# Fitting a nanobody to a bacterial condensation domain-containing protein

The surface this nanobody covers combines a stretch of loop and strand near the target's N-terminus with nearby helices and loops, mixing nonpolar side chains with a few polar and acidic ones. The target is a bacterial condensation domain-containing protein. All structures and binding effects described here are computed, and none has been measured.

Target sequence: MAAVPSLTVLVYTKDNQPVAHCLEMDFMTTGCSRDRVVADLFETIRDEVQRAVAKNALGRLYRPAPEQYWQRLAEADPLGGNQIPLPPAPAAALHAGEIDVKQFACAD

Starting nanobody: QLQLVESGGGLVQAGGSMRLSCAASGSISYYPMGWHRQAPGKQRELVAAIMIVTPGYDDSVKGRFTISRDNTKNTVYLQMNSLKVEDTAVYYCARSDDIFFTGVYWGQGTQVTVSS

Co-folded model of the target and the binder:
């Protein structure tokens, strides 16, 4: 299996709601539960990667979150890895069937 | 114009260790960085990558190789431990503008030869 760079998903609470935040792309979702916001974020990442491959615009996806969130990562607890499956066209274009993700949680 | 210069390669016995360095002529902060290798007769393959802080590795080197970066020195490192003959290759440093390394700026490469 070839090396695949891992995305970083930070999970935290803002305004009494869970937030899932992809730090490399500065995508975030909010909602009622941690599982839901993570699932929504994964769907967003999948959709945006598919769109970027279709438009030959992968470089636009790399938009890191502000430094304060990367600093919070240093104090966060690792939750483990996960994988976002890719649809066939982006998978073929990227030579990867999935995107690796490492999740981390901040203390509430 | 960004330039990447690899150093630290050479000859090493199997089971040994080696540290590669990649000096950049400009800032590498907030760019995905990676090490690729190309063995004779094979395609260049991504071996290790690091976003800002999160590293990723090919299964063949996981646990043996460690990628790191020092943004104050504009330098990326690859620490290679428990080297095997199959690790013999030219190692290239790369800076990418995307997380999938589809468009990259390459260094000139440094030869690593692992002898039995």
């Amino acid at each position: 299996m070839a090396a695949v760079p891992s995305l970083t998903v930070l999970v935290y609470t803002k305004d009494n709601q869970p937030v899932a935040h992809c730090l490399e792309m500065d995508f975030m979702t909010t909602g009622c539960s941690r599982d839901r916001v993570v699932a929504d974020l994964f769907e967003t990442i999948r959709d945006e990667v598919q769109r970027a491959v279709a438009k030959n615009a992968l470089g636009r996806l790399y938009r890191p979150a502000p430094e304060q969130y990367w600093q919070r990562l240093a104090e966060a607890d690792p939750l483990g890895g996960n994988q976002i499956p890719l649809p066939p066209a982006p998978a073929a274009a990227l030579h990867a069937g999935e995107i690796d993700v490492k999740q981390f949680a901040c203390a509430d | 114009q960004l330039q990447l210069v690899e150093s630290g390669g050479g000859l090493v016995q199997a089971g040994g260790s080696m540290r590669l360095s990649c000096a950049a002529s400009g800032s590498i902060s907030y760019y995905p960085m990676g090490w690729h290798r190309q063995a004779p007769g094979k395609q260049r393959e991504l071996v290790a990558a690091i976003m800002i802080v999160t590293p990723g590795y090919d299964d063949s080197v996981k646990g043996r190789f460690t990628i790191s970066r020092d943004n104050t020195k504009n330098t990326v490192y690859l620490q290679m431990n428990s080297l095997k003959v199959e690790d013999t290759a030219v190692y290239y440093c790369a800076r990418s503008d995307d997380i999938f390394f589809t468009g990259v700026y390459w260094g000139q490469g440094t030869q690593v030869t692992v002898s039995s």

Residues are numbered sequentially along each chain, without an antibody numbering scheme. Each trial mutates the working design, meaning the best binder so far, and is compared with it.

## Trial 1: M51G

M51 lies in the binder's CDR2, the second of its three binding loops. Its contacts are unknown because the starting design cannot be placed reliably on the target. Suppose M51G is introduced: what happens to binding?

It likely improves. The binder now takes a defined position, with G51 grazing target P5. Removing the long methionine side chain may make room for the target or let CDR2 bend more favorably. M51G joins the working design.

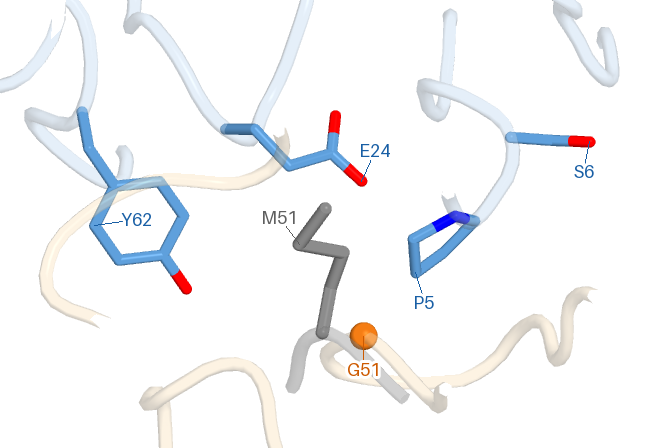
M51G is shown with the old side chain in gray, the new residue in orange, and target P5, S6, E24 and Y62 in blue. Dashes in these pictures mark polar contacts in a single prediction; the text goes by what most predictions agree on, which may be fewer bonds.

## Trial 2: Y57Q

Binder Y57, in CDR2, lightly touches target A2 and A3. Would one expect the Y57Q variant to bind less well than the working design?

Yes, weaker binding is expected, and the binder's placement becomes uncertain. Such faint contacts hardly explain the loss, though the aromatic ring may help support the loop. Y57 stays.

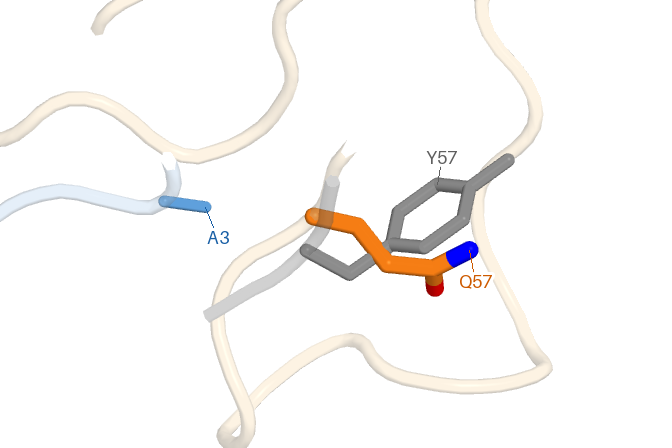
Y57Q is shown with target A3.

## Trial 3: A49R

At the start of CDR2, binder A49 rests against the ring of target P5. What happens to binding when the binder carries A49R?

It probably deteriorates sharply, and no dependable arrangement of the complex emerges. Alanine's methyl group suits close contact with a nonpolar proline ring, whereas a long, charged arginine plausibly cannot fit there. A49 is kept.

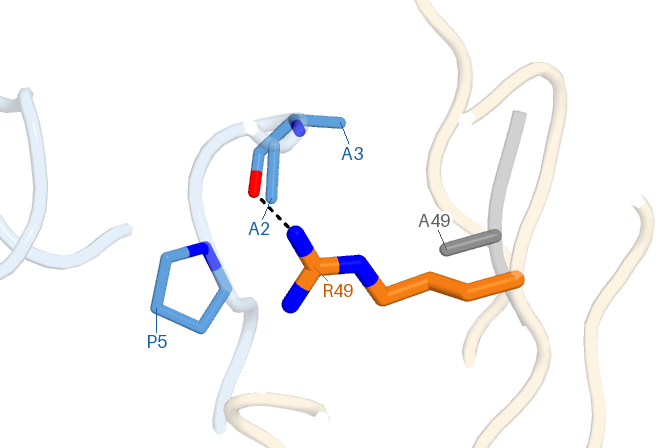
A49R is shown with target A2, A3 and P5.

## Trial 4: G56I

G56, in the binder's CDR2, skims target A3, V4 and P5. Does G56I impair binding?

Yes, predicted binding is severely impaired, and the variant has no reliable position on the target. A branched isoleucine may crowd the target's N-terminal stretch, or forbid a backbone turn that glycine allows. The working design retains G56.

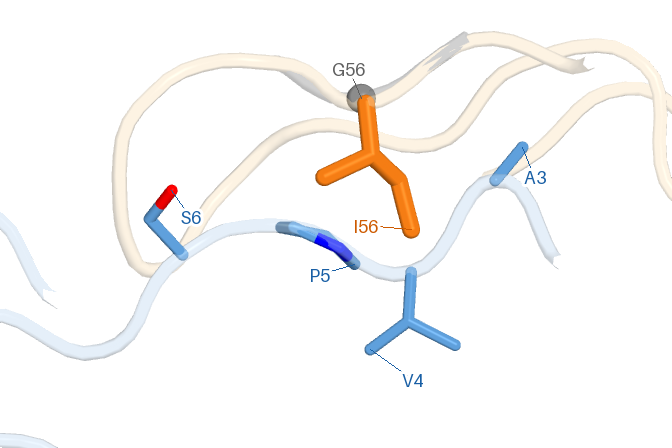
The G56I variant is laid onto the earlier design's pose, with target A3, V4, P5 and S6.

## Trial 5: D98M

In the binder's CDR3, D98 lies against target L58, a helix residue. If D98M is introduced, what becomes of binding?

It probably weakens greatly, leaving the binding geometry unresolved. Methionine might seem a natural partner for leucine, so this contact does not explain the result. The short, charged aspartate may instead help shape CDR3 or suit a partly wet edge of the interface. D98 stays.

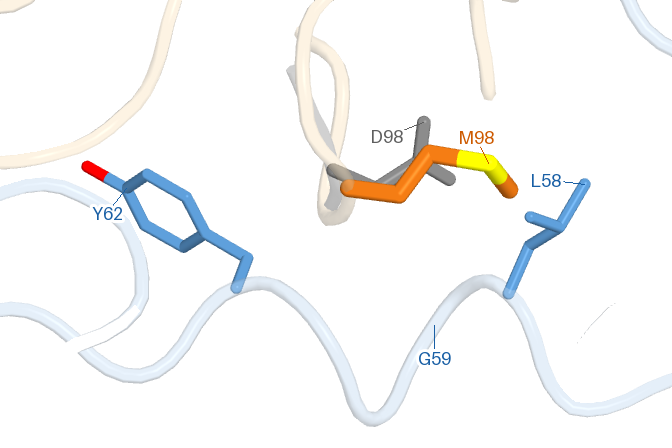
D98M is shown with target L58, G59 and Y62.

## Trial 6: D97E

The neighboring CDR3 residue, D97, has only glancing contact with target G59 and Y62. Should one anticipate weaker binding from D97E than from the working design?

No, comparable binding is anticipated. E97 brushes the same two residues. The mutation preserves the negative charge, and the extra methylene group apparently finds room without adding anything useful. With no clear gain, the working design keeps D97.

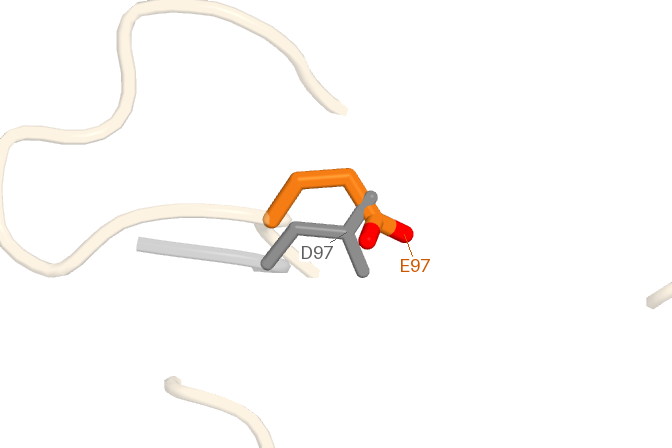
D97E is shown alone, as no target residue is close enough to be drawn.

## Trial 7: P55T

Binder P55, in CDR2, just reaches target P5. How does binding respond when the binder carries P55T?

It probably improves by a large margin. T55 lightly touches target V4, P5 and S6, a wider spread of contacts that still seems too faint to explain the gain alone. Proline restricts the backbone and lacks an amide hydrogen, so replacing it may let CDR2 lie more naturally along the target chain. The working design becomes M51G+P55T.

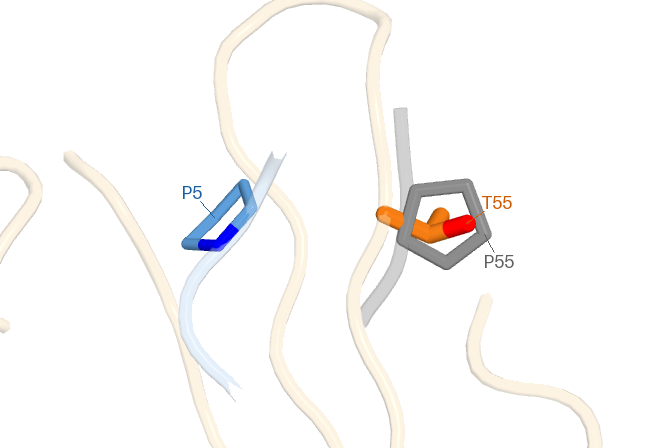
P55T is shown with target P5.

## Trial 8: D98Y

In this working design, D98 of CDR3 sits in light contact with target L58, G59 and Y62. Does D98Y harm binding?

Yes, it is predicted to do great harm, and the binder can no longer be placed with confidence. Like methionine, tyrosine removes the charge and adds bulk. Either change could disturb CDR3, and these mutations do not separate the two. D98 is retained.

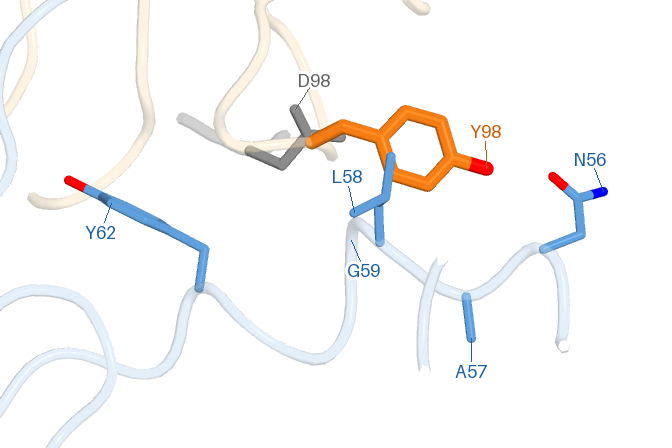
D98Y is shown with target N56, A57, L58, G59 and Y62.

## Trial 9: D98M

Binder D98 still grazes target L58, G59 and Y62. Suppose D98M is introduced now that CDR2 carries P55T. What happens to binding?

It likely weakens greatly again, with no trustworthy placement of the binder. The same result in two backgrounds suggests that the preference for aspartate is local to CDR3 and is not relieved by the change in CDR2. The mutation is dropped.

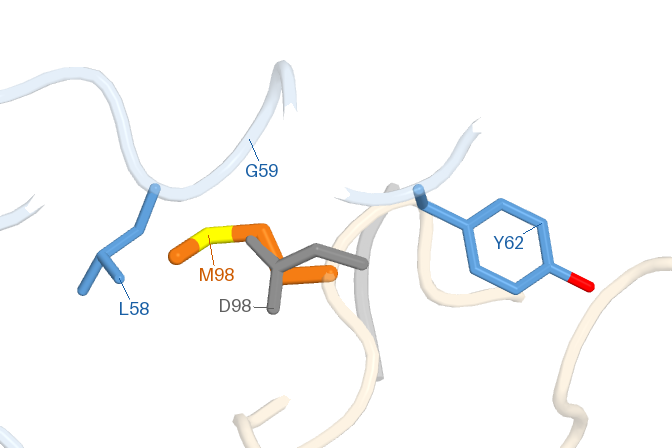
D98M is shown with target L58, G59 and Y62.

## Trial 10: F100V

F100, in the binder's CDR3, nestles among target M25, V49, L58, L94 and I99. Would one expect F100V to bind less well than the working design?

Yes, far weaker binding is expected, and the modelled complex loses its definition. These target residues form a hydrophobic cluster that a phenyl ring can span. Valine is also nonpolar but is presumably too short to reach across it. F100 stays.

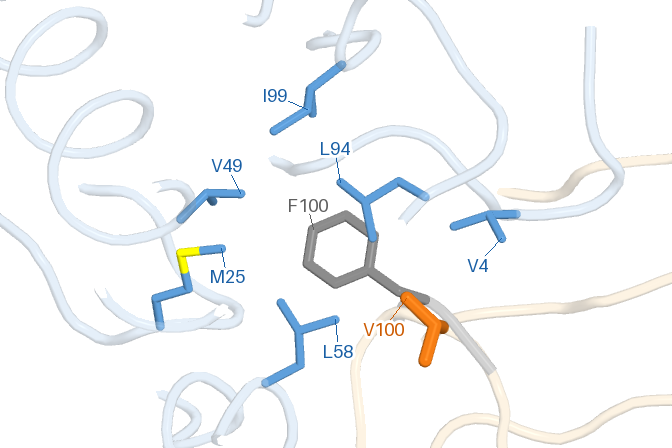
F100V is shown with target V4, M25, V49, L58, L94 and I99.

## Trial 11: T54Q

Binder T54, in CDR2, leans on target S6 and forms a hydrogen bond to its backbone. What happens to binding with T54Q?

It probably stays level. Q54 still lies against S6, but its hydrogen bond goes to target T8. The longer polar side chain appears to trade one bond for another of similar value. T54 remains in the working design.

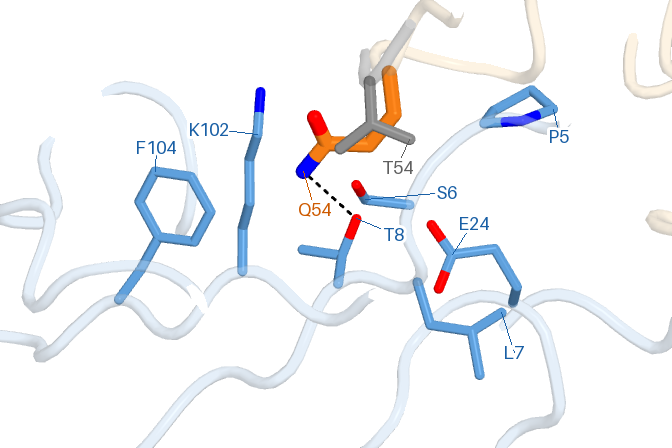
T54Q is shown with target P5, S6, L7, T8, E24, K102 and F104.

## Trial 12: V53L

V53, in the binder's CDR2, presses against W70 and L73 on a target helix. Does V53L impair binding?

Yes, the predicted loss is large. L53 meets the same two residues, so the contacts alone do not account for it. Leucine is longer and branches farther from the backbone, and accommodating that shape may push the rest of CDR2 out of position. V53 is kept.

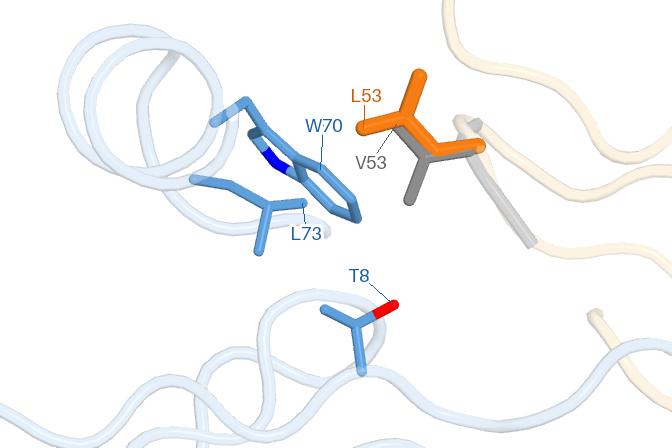
V53L is shown with target T8, W70 and L73.

## Trial 13: V53Q

Suppose the same binder valine, seated on target W70 and L73, is changed by V53Q. What becomes of binding?

It probably weakens, though less drastically than with leucine. Q53 keeps contact with W70 but loses L73. A polar amide is a poor match for this nonpolar patch, while glutamine's flexibility may make its length easier to accommodate than leucine's. The working design is unchanged.

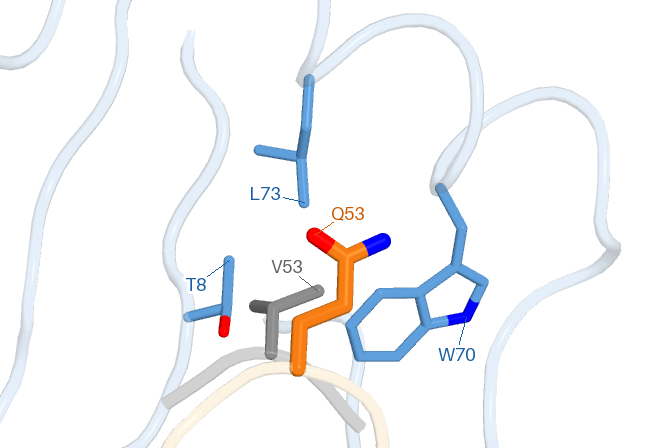
V53Q is shown with target T8, W70 and L73.

## Trial 14: V53G

V53G removes the binder side chain that meets target W70 and L73. Would one anticipate poorer binding than with the working design?

Yes, much poorer binding is anticipated. G53 scarcely reaches either residue, which probably leaves the patch uncovered. Taken together, the leucine, glutamine and glycine variants suggest that the site needs nonpolar bulk of about valine's size and shape. V53 stays.

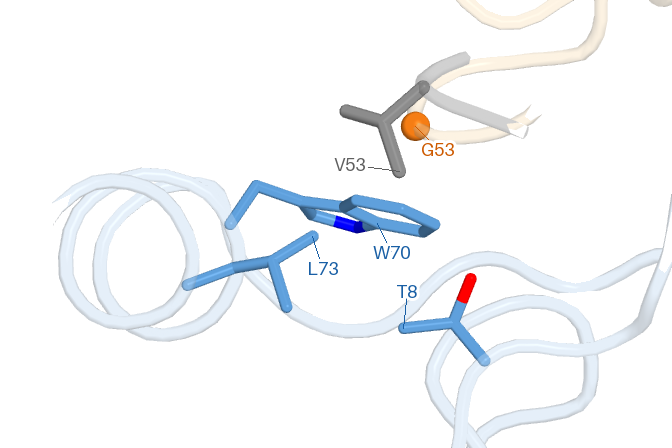
V53G is shown with target T8, W70 and L73.

## Trial 15: T54V

T54 in CDR2 contacts target S6 and hydrogen-bonds to its backbone. T54V swaps the threonine hydroxyl for a methyl group. What happens to binding?

It probably deteriorates steeply, and the binder's position becomes uncertain. Valine keeps threonine's branched shape but cannot make the side-chain hydrogen bonds available to threonine and glutamine. Bulk beside the target's polar backbone may be costly unless such a bond offsets it. T54V is not carried forward.

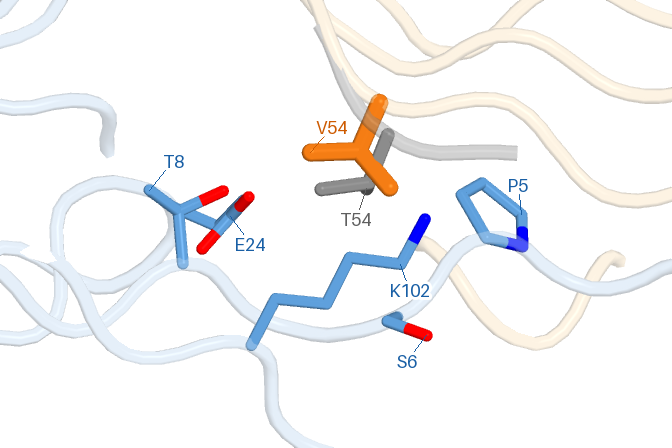
T54V is shown with target P5, S6, T8, E24 and K102.

## Trial 16: T54G

T54G removes the whole CDR2 side chain that rests on target S6 and bonds to its backbone. Does this impair binding?

No, it is predicted to improve binding. G54 only brushes target P5 and S6, but binder T55 gains a backbone-to-backbone hydrogen bond with S6. Farther away, binder F100 adds contacts with target V4 and L61, while binder L46 loses target V4 and binder I99 loses target L7.

Glycine may let the two backbones approach and pair directly. This would fit the other variants at position 54: a side chain is tolerated if it can hydrogen-bond, but having none allows a better fit. T54G joins the working design.

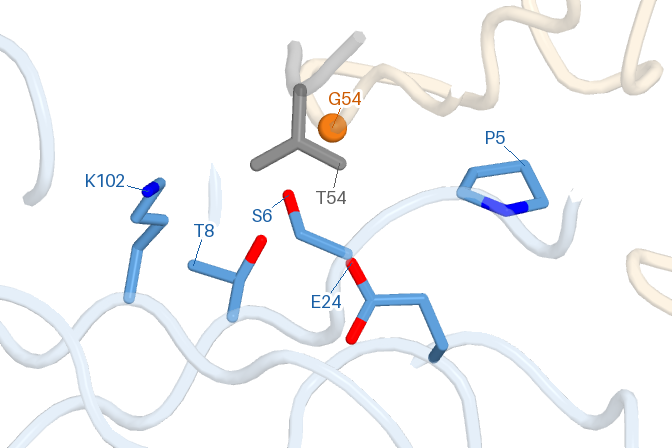
T54G is shown with target P5, S6, T8, E24 and K102.

## The resulting design: M51G+P55T+T54G

The best design overall carries M51G+P55T+T54G, all in CDR2. It is predicted to bind far better than the starting nanobody, and its interface is modelled with confidence.

Final sequence: QLQLVESGGGLVQAGGSMRLSCAASGSISYYPMGWHRQAPGKQRELVAAIGIVGTGYDDSVKGRFTISRDNTKNTVYLQMNSLKVEDTAVYYCARSDDIFFTGVYWGQGTQVTVSS

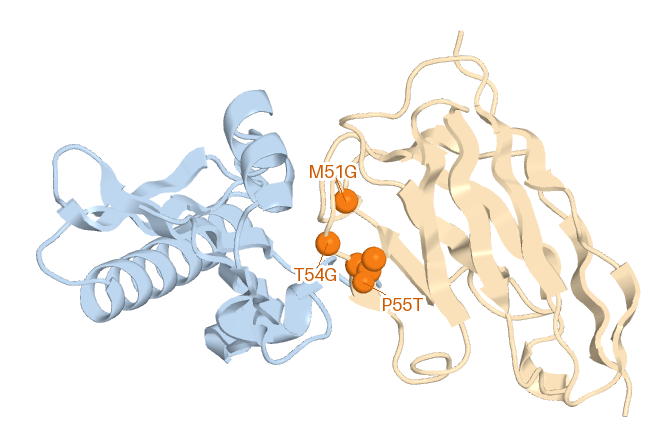
The whole final complex is shown with the target in pale blue, the binder in pale orange, and the M51G+P55T+T54G positions as orange spheres.

## What this target wants from a binder

The predictions favor two hydrophobic anchors of different sizes. Binder F100 supplies a large aromatic ring for target V4, M25, L58, L61 and L94, where valine falls short. Binder V53 supplies a compact, branched side chain for target T8, W70 and L73, where leucine, glutamine and glycine all fare worse.

Along the target's N-terminal stretch, the predictions favor a slim CDR2: alanine at 49 against target P5, glycine at 51, 54 and 56, and threonine at 55, whose backbone pairs with target S6. They also favor keeping binder Y57, and the short, acidic D98 beside target G59 and Y62. Binder position 97 accepts either acidic residue.

Other modelled contacts are untested by mutation. Binder Y30 hydrogen-bonds to target Y62 and E67, binder P32 and I99 lie against target Y62, binder I52 meets target P64 and W70, and framework residue L46 touches target A3.

The predictions argue against bulky side chains at binder positions 49, 51, 56 and 98, proline at 55, and valine at 54. Even a swap between nonpolar residues deserves caution at the two anchors, where size and shape appear to matter as much as hydrophobicity.